# Antibody Fv variants against a Moraxella SH3b domain

The binder covered a surface of a Moraxella SH3b domain-containing protein made of a loop of small polar residues, several tyrosines, and strands bearing both charged and hydrophobic side chains. All structures here were computed, and the outcomes reflect predictions about the interface rather than measured affinities.

Target sequence: MQLPANAIGPAGRINSGYACTNSGGNLILRAGPGQQFAKLSGIKYGTTLPVIGSATGRDGMLWYKVRHGKRIGWVRYDYVCGL

Starting Fv: VH: QVQLQESGPGLVKPSETLSLTCTVSGGSISSDGPFWGWIRQPPGKGLEWIGSINYLRDTFYNPSLKSRVTISVDTSKNQFSLKMNSMTAADTAVYYCARAGSYSDDDDGDSGSPAFDYWGQGTLVTVSS VL: QSALTQPPSVSGAPGQRVAISCTGSSANIGAGEGVHWYQQLPRTAPKLLIYGNSKRPSGVPDRFSGSQSGTSASLVITGLQPEDEADYFCQSSYFGTKAQVFGTGTKVTVL

Predicted structure:
Amino acid sequence: MQLPANAIGPAGRINSGYACTNSGGNLILRAGPGQQFAKLSGIKYGTTLPVIGSATGRDGMLWYKVRHGKRIGWVRYDYVCGL
Amino acid sequence: QVQLQESGPGLVKPSETLSLTCTVSGGSISSDGPFWGWIRQPPGKGLEWIGSINYLRDTFYNPSLKSRVTISVDTSKNQFSLKMNSMTAADTAVYYCARAGSYSDDDDGDSGSPAFDYWGQGTLVTVSS
Amino acid sequence: QSALTQPPSVSGAPGQRVAISCTGSSANIGAGEGVHWYQQLPRTAPKLLIYGNSKRPSGVPDRFSGSQSGTSASLVITGLQPEDEADYFCQSSYFGTKAQVFGTGTKVTVL
Repeated sequence: MQLPANAIGPAGRINSGYACTNSGGNLILRAGPGQQFAKLSGIKYGTTLPVIGSATGRDGMLWYKVRHGKRIGWVRYDYVCGL
Repeated sequence: QVQLQESGPGLVKPSETLSLTCTVSGGSISSDGPFWGWIRQPPGKGLEWIGSINYLRDTFYNPSLKSRVTISVDTSKNQFSLKMNSMTAADTAVYYCARAGSYSDDDDGDSGSPAFDYWGQGTLVTVSS
Repeated sequence: QSALTQPPSVSGAPGQRVAISCTGSSANIGAGEGVHWYQQLPRTAPKLLIYGNSKRPSGVPDRFSGSQSGTSASLVITGLQPEDEADYFCQSSYFGTKAQVFGTGTKVTVL
């Protein structure tokens, strides 16, 4: 079982990336790992996002659990850059 | 409106490095699009994406070209540049610079990919011995 | 990195409908990132024609329409006009890598 690659690194440090939608528009923070889950908020391109977990969604894609302000939610893994 | 103009040599010898610059006017590289890209088109053939740079200076490259391509930005000159090492005859093409941005005005931007909405006129680069 | 597959040419008389297919894979079009279309008139730079599968930029006539299903996309031109004679390219992104890929191109001829 692979640990979430970006939640806690080899030294126990939290990895952070930034929001990097392919389109350059807002990244949608979702209540779960899939586009079927409710939108919690929009994340501006370039916003720093601590990654605290991951899961495979129903779409077969990896999703990251991230912190955005006071919220915790899910974004697709390829919309987080700089990890 | 944003305008892009390529500049650089039209002739490059085999094994040498291509260096092209794109000058952006009517807008700012640091504020007017998330991506600035290079695309090439061999004469009579299709388009090939070379790579892009975002306003945070992260680069994204075509995997087949990545080992010999560098894209950089100079915000003080409002320019971005392409260097491509080890040129061969297969690299003869028209080289375009372009801006990629979101066309959607809705709040949901995470379901799209970059669309190149502004293009330079293109510059022919011939690789000849 | 394979180009997306398009027919080399299609033709129609003025007023007719033509359709251009764009075939990819589950790694690009099938990943749901959206397909863009470009019109390239002779000796000019490409111009964005359709983005996000079906949306038209301002100034593009509504006789141009796009769609996506599965691993393929389609551009339809209705009411074909002489000025529509051009090369047309589709574009998509590879899932996960942000690599951009264009189609092989289709020449539209107006008879």

Heavy- and light-chain residues carry the prefixes H: and L:, and target residues carry none. Numbering runs sequentially along each chain.

In the starting model, CDR-H1 and CDR-H2 lay around Tyr18, Gly24 and Tyr45, while CDR-H3 reached Asn22, Ile28 and Tyr79. From the light chain, L:Glu33 paired with Arg76, and L:Lys98 hydrogen-bonded to Asn22 and the backbone of Cys20 and Asp78.

## H:Asp58Phe, H:Ser102Arg, H:Asp108Gly and H:Pro114Ser

These four mutations were predicted to destabilize the starting complex severely. H:Asp58 in CDR-H2 had hydrogen-bonded to Tyr18, which a phenylalanine side chain cannot do. In CDR-H3, H:Pro114 had rested against Asn22, while H:Ser102 and H:Asp108 only grazed the target. The variant could not be placed reliably, leaving the cause unresolved, and the starting design was kept.

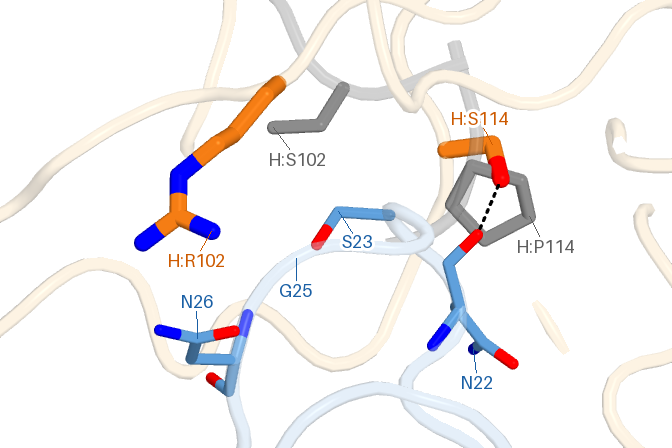
H:Ser102Arg and H:Pro114Ser near Asn22, Ser23 and Gly25, with old side chains gray, new ones orange and target residues blue. Each close-up shows one of several predicted models, with close polar atoms joined by dashes; the discussion ignores those that don't recur across predictions.

## L:Phe95Val

L:Phe95Val was expected to enhance affinity. The CDR-L3 phenylalanine had packed against Met61; valine kept that contact and also met Arg76. A compact, branched side chain may fit more easily against these strand residues than a ring. This variant became the best design so far.

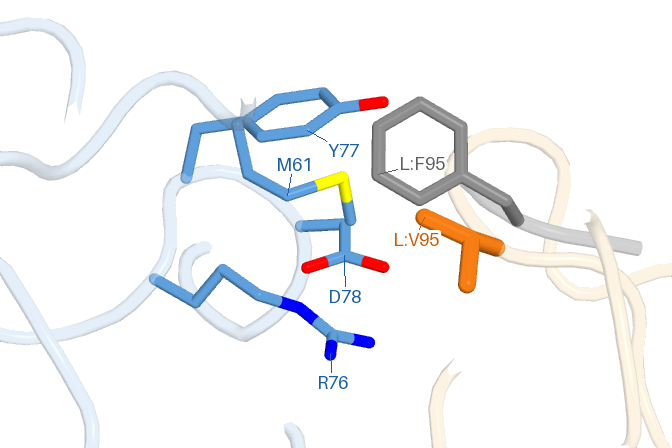
L:Phe95Val beside Met61, Arg76, Tyr77 and Asp78.

## H:Ser102His, H:Gly112Asp and L:Gly34Ser

Predicted affinity was much higher with these mutations, and all three were carried forward. H:Ser102 had contacted Gly24, whereas histidine hydrogen-bonded to Ser23 through both backbone and side chain and lay against Ser23 and Gly25. H:Asp112 exchanged glycine's backbone bond to Asn22 for backbone pairing and packing with Ser23. Position L:34 made no lasting contact in either form. A closer grip of CDR-H3 on the polar loop probably explains the gain, although no mutation was tested alone.

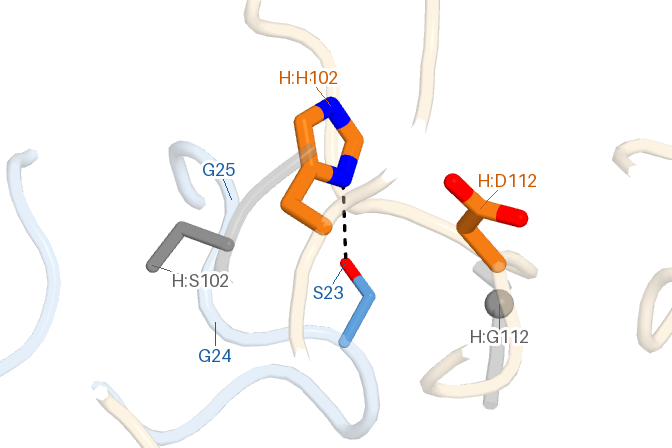
H:Ser102His and H:Gly112Asp around Ser23, Gly24 and Gly25.

## H:Tyr55Leu, H:His102Gly and H:Ser111Gly

This combination was predicted to be damaging and was dropped. H:Tyr55 had packed against Tyr45 and bonded to its backbone, and leucine did neither. H:Gly102 preserved the backbone pairing with Ser23 but lost the histidine ring's contacts, while H:Gly111 kept a backbone bond to Tyr79. Removing two rings able both to pack and to hydrogen-bond was the likely cost.

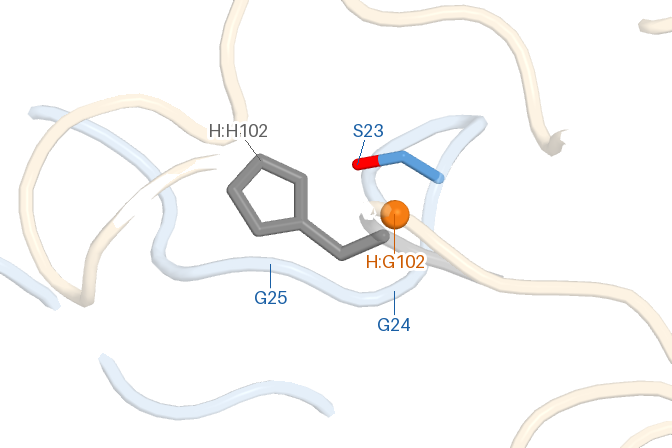
H:His102Gly next to Ser23, Gly24 and Gly25.

## H:Asp110Val, H:Ala115Leu, L:Glu33Tyr and L:Gly96Asn

Together, these mutations were predicted to stabilize the complex, giving a new best design so far with a shifted pose. H:Asp110 had formed a salt bridge with Arg30 and contacted Ile28 and Tyr79; valine instead settled against Gln35, Trp63 and Arg76. In CDR-L1, L:Tyr33 gave up glutamate's bonds to Asn22 and Arg76 to hydrogen-bond with Asp78 and lean on Tyr79. L:Asn96 bonded to Tyr77, replacing a backbone bond to Asp78, and position H:115 remained without steady contact.

Neutral side chains may suit this partly aromatic surface better than carboxylates, especially near the acidic Asp78, but the credit belongs to the set.

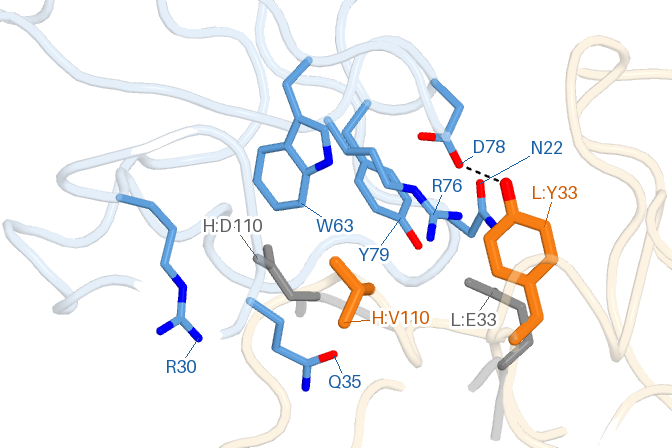
H:Asp110Val and L:Glu33Tyr among Arg30, Gln35, Trp63, Arg76, Asp78 and Tyr79.

## H:Asn54Trp, H:Pro114Ser, L:Tyr33Met and L:Lys98Ile

This variant was expected to reduce affinity sharply and was set aside. No dependable pose emerged, so only the old contacts offer clues. L:Lys98 had linked Cys20, Asn22 and Asp78 through hydrogen bonds that an isoleucine side chain cannot donate. The L:Tyr33 hydroxyl and the H:Pro114 ring also disappeared, and tryptophan added bulk where H:Asn54 had brushed Tyr45.

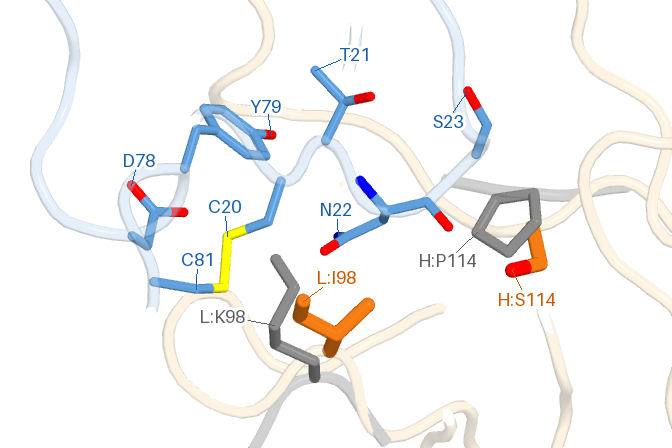
L:Lys98Ile and H:Pro114Ser laid onto the earlier design's pose, near Cys20, Asn22, Ser23, Asp78 and Cys81.

## H:Asn54Leu, H:Ser111Gly and L:Tyr94Glu

These mutations were predicted to be tolerated, with no clear change, and were not adopted. H:Leu54 packed against Tyr45 more fully than asparagine had, and H:Tyr55 gained contacts, but H:Phe35 and H:Leu56 lost their hold on Tyr45. The gains and losses may have cancelled. Position H:111 still only skimmed Tyr79, and L:94 stayed off the interface.

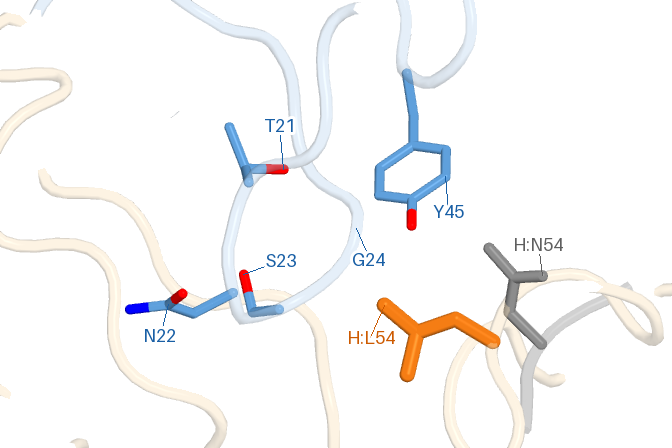
H:Asn54Leu with Tyr45 and the loop from Thr21 to Gly24.

## H:Val110Asp, H:Asp112Gly and L:Tyr33Glu

Restoring these three starting residues left predicted affinity far lower, and the variant was discarded. In the best design so far, H:Asp112 packed against Thr21, Asn22, Ser23 and Tyr79 and hydrogen-bonded to Asn22 and Ser23; glycine scarcely reached that loop. H:Asp110 and L:Glu33 recovered their salt bridges to Arg30 and Arg76, but the glutamate sat close to the like charge of Asp78. The ion pairs apparently could not repay the losses.

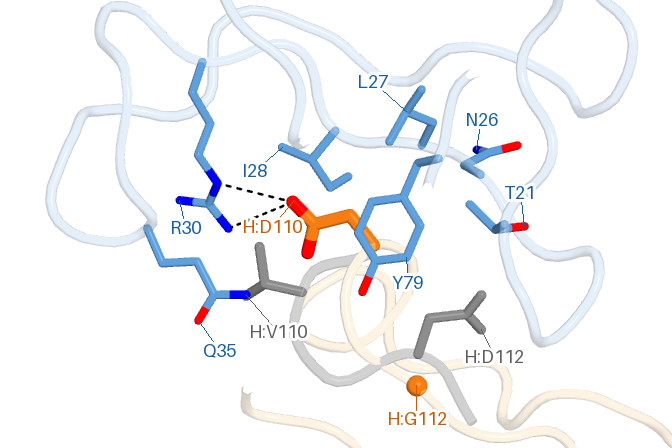
H:Val110Asp and H:Asp112Gly near Thr21, Ile28, Arg30 and Tyr79, with the old binder laid onto the new pose.

## H:Pro114Leu

On its own, H:Pro114Leu was predicted to be highly damaging, so proline stayed. Leucine still lay against Asn22 and Ser23, and L:Ser93 gained a bond to Asn22. However, nearby H:Asp112 lost its packing with Thr21 and Asn22 and its bond to the Asn22 backbone. Proline restricts backbone geometry, and it probably held CDR-H3 in a shape that presented the aspartate to the target.

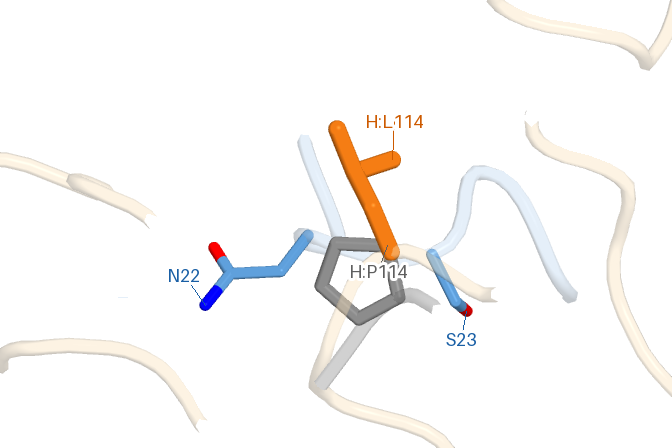
H:Pro114Leu against Asn22 and Ser23.

## H:His102Ser, H:Val110Asp, L:Ser93Tyr and L:Asn96Gly

This set was predicted to destabilize the complex greatly and was not kept. H:Ser102 retained little of histidine's hold on Ser23, L:Gly96 lost the bond to Tyr77, and H:Asp110 left Trp63 and Arg76 for Arg30. L:Tyr93 gained packing and a hydrogen bond with Asn22, but H:Asp112 lost its own bonds to that residue, suggesting that the new contact came at the expense of established ones.

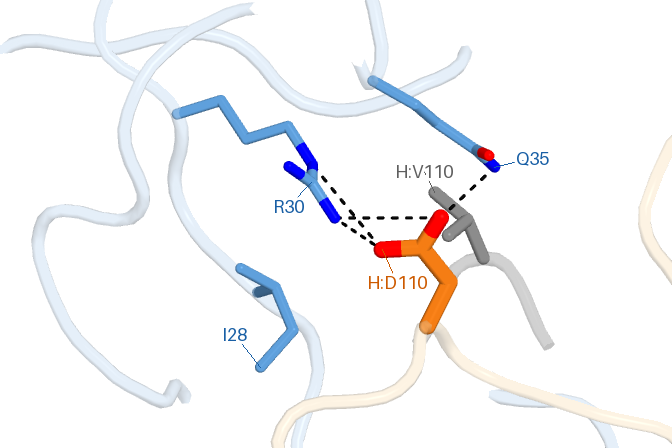
H:Val110Asp near Ile28, Arg30 and Gln35, with the old binder laid onto the new pose.

## H:Asp112Gly, L:Gly30Arg and L:Tyr33Gly

Predicted affinity was much lower for this variant, which was abandoned. The glycines removed the H:Asp112 network around Asn22 and Ser23 and the L:Tyr33 contacts with Asp78 and Tyr79. L:Arg30 found no steady partner, and the pose shifted. Stripping side chains from two contact sites at once plausibly accounts for the size of the loss.

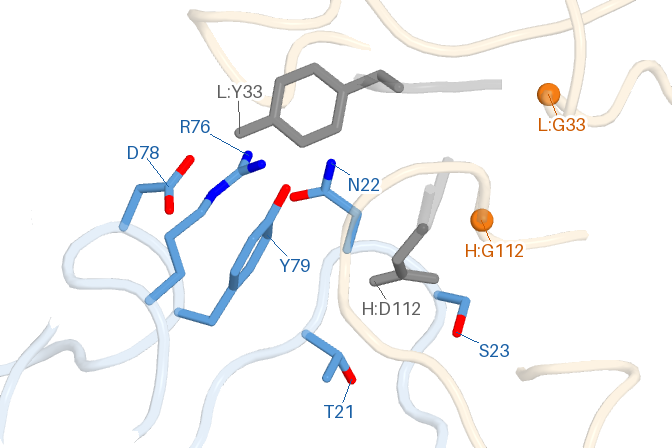
H:Asp112Gly and L:Tyr33Gly with Asn22, Ser23, Asp78 and Tyr79.

## H:Asp106Gln, H:Pro114Leu and L:Ser93Leu

These mutations were expected to reduce affinity substantially, and none was retained. H:Gln106 lost the backbone bond to Lys39. L:Leu93 gained packing against Asn22, but H:Leu114 made only glancing contact with the polar loop, and both H:His102 and H:Asp112 lost hydrogen bonds there. The disturbance at H:Asp112 resembled that from H:Pro114Leu alone, which may be enough to explain the result.

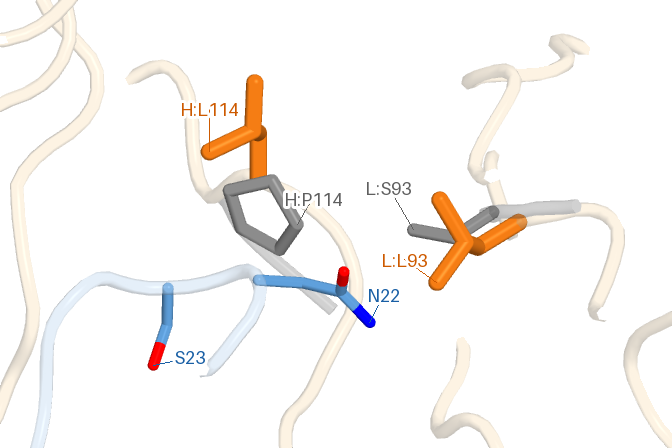
H:Pro114Leu and L:Ser93Leu beside Asn22 and Ser23.

## H:Gly33Leu, H:Phe35Leu, H:Leu56Phe and H:Asp107Ile

This hydrophobic set was predicted to be very damaging and went no further. In CDR-H1, H:Leu33 made no steady contact, and H:Leu35 lost the ring's packing against Ser23 and Tyr45. H:Phe56 met Tyr45 as leucine had. H:Ile107 gained contacts with Gly25 and Asn26, but H:His102 lost its bond to Ser23. The new packing seemingly did not make up for a looser fit around Ser23.

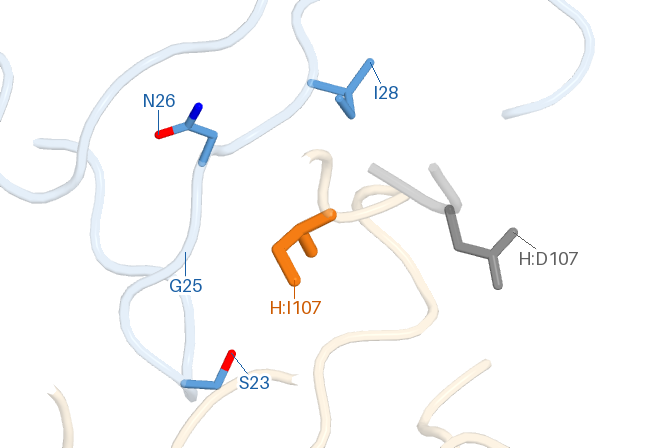
H:Asp107Ile near Ser23, Gly25, Asn26 and Ile28, with the old binder laid onto the new pose.

## H:Val110Asp, L:Tyr33Glu and L:Asn96Gly

These reversions were predicted to destabilize the complex strongly and were rejected. The salt bridges to Arg30 and Arg76 returned, while valine's packing against Trp63 and asparagine's bond to Tyr77 vanished, and L:Glu33 again lay near Asp78. H:Asp112, though unchanged, lost contacts with Thr21 and Asn22. Because H:Leu115 remained, the result suggests that it had not produced the earlier gain by itself.

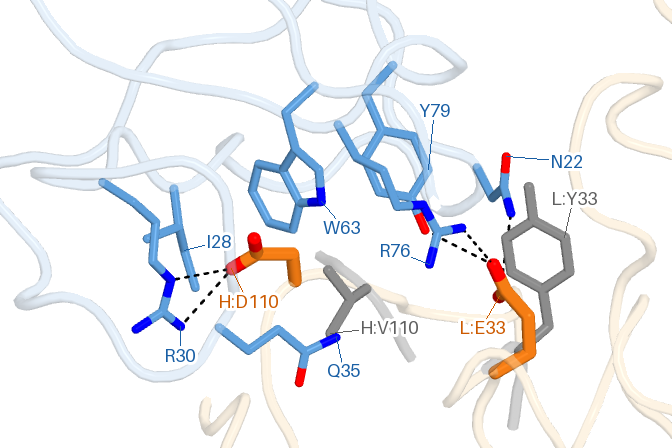
H:Val110Asp and L:Tyr33Glu among Asn22, Arg30, Trp63, Arg76 and Tyr79.

## L:Val95Pro

With L:Val95Pro alone, predicted affinity was far lower, and valine was retained. By this stage valine packed against Tyr77 and Asp78; proline kept only Asp78, and L:Lys98 lost its packing with Cys20 and Cys81. The two residues are similar in size, so proline's backbone constraint may have distorted CDR-L3.

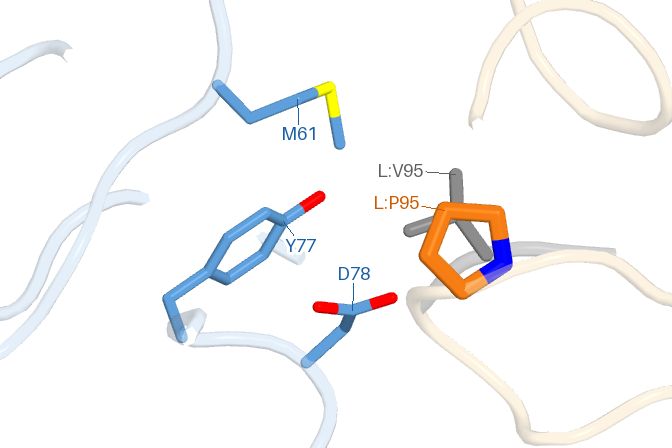
L:Val95Pro next to Met61, Tyr77 and Asp78.

## H:Phe35Leu, H:Asp107Ser and H:Asp112Asn

This variant was expected to reduce affinity greatly and was not carried forward. Despite its similar shape, H:Asn112 replaced the whole aspartate network with a backbone bond to Tyr79. A carboxylate accepts hydrogen bonds at both oxygens and may therefore match the polar loop better than an amide. H:Leu35 also lost Tyr45 and H:Asp58 lost Tyr18, so the cost may have been shared. Position H:107 stayed marginal.

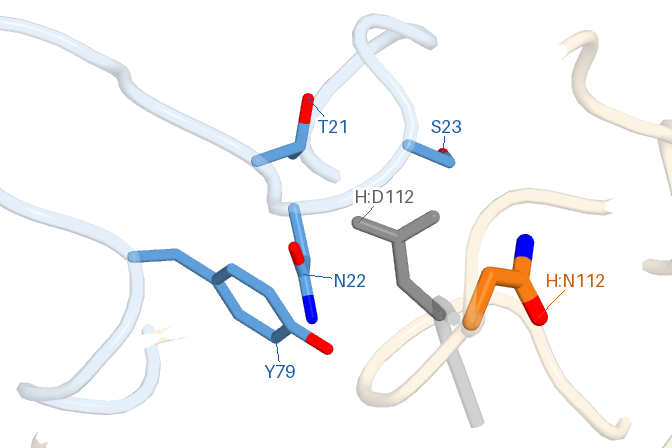
H:Asp112Asn with Thr21, Asn22, Ser23 and Tyr79.

## H:Asn54Trp, H:Val110Gln, L:Ala31Asp and L:Lys98Trp

These four mutations were predicted to be severely damaging, leaving the best design so far unchanged. The model gave no trustworthy pose, so new contacts cannot explain the result. Tryptophan would be unlikely to reproduce the L:Lys98 hydrogen bonds, and glutamine put a polar group where H:Val110 had met Trp63. L:Ala31 had bonded to Arg76 through its backbone, and H:Asn54 had been peripheral.

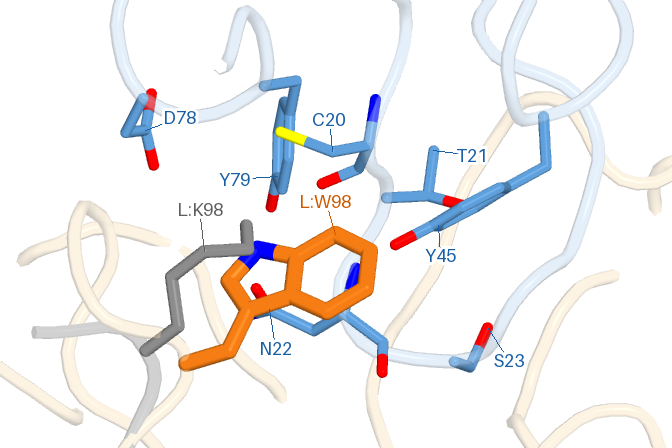
L:Lys98Trp laid onto the earlier design's pose, near Cys20, Asn22, Asp78 and Cys81.

## The overall best design

The best design carried H:Ser102His, H:Asp110Val, H:Gly112Asp, H:Ala115Leu, L:Glu33Tyr, L:Gly34Ser, L:Phe95Val and L:Gly96Asn. Its interface was modelled with confidence, and its predicted affinity was far higher than that of the starting Fv.

Final sequence: VH: QVQLQESGPGLVKPSETLSLTCTVSGGSISSDGPFWGWIRQPPGKGLEWIGSINYLRDTFYNPSLKSRVTISVDTSKNQFSLKMNSMTAADTAVYYCARAGHYSDDDDGVSDSPLFDYWGQGTLVTVSS VL: QSALTQPPSVSGAPGQRVAISCTGSSANIGAGYSVHWYQQLPRTAPKLLIYGNSKRPSGVPDRFSGSQSGTSASLVITGLQPEDEADYFCQSSYVNTKAQVFGTGTKVTVL

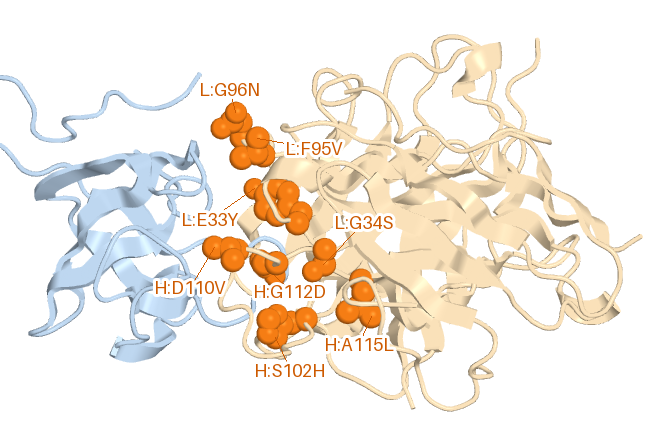
The whole final complex, with the target pale blue, the binder pale orange and side chains that differ from the start as orange spheres.

## What this target wants from a binder

The predictions favored a close, hydrogen-bonded grip on the loop from Thr21 to Gly25. That meant a carboxylate at H:112, a histidine at H:102 and a proline at H:114, which probably shaped CDR-H3. Alongside them, aromatic H:Phe35 spanned Ser23 and Tyr45, while H:Asp58 bonded to Tyr18 and Tyr45.

Around Trp63 and the stretch from Arg76 to Tyr79, they favored neutral residues: compact, branched valines at H:110 and L:95, tyrosine at L:33 and asparagine at L:96. L:Lys98 supplied a long hydrogen-bond donor reaching Cys20, Asn22 and Asp78. Only H:114 and L:95 were tested by single mutations, so the other preferences rest on combined variants and modelled contacts.

The predictions argued against returning acids to H:110 and L:33 for their salt bridges, trimming contact side chains to glycine, replacing L:Lys98 with a hydrophobic residue, and placing leucine at H:114 or proline at L:95. Added contacts were generally not favored when the existing hold on Asn22 and Ser23 loosened in exchange.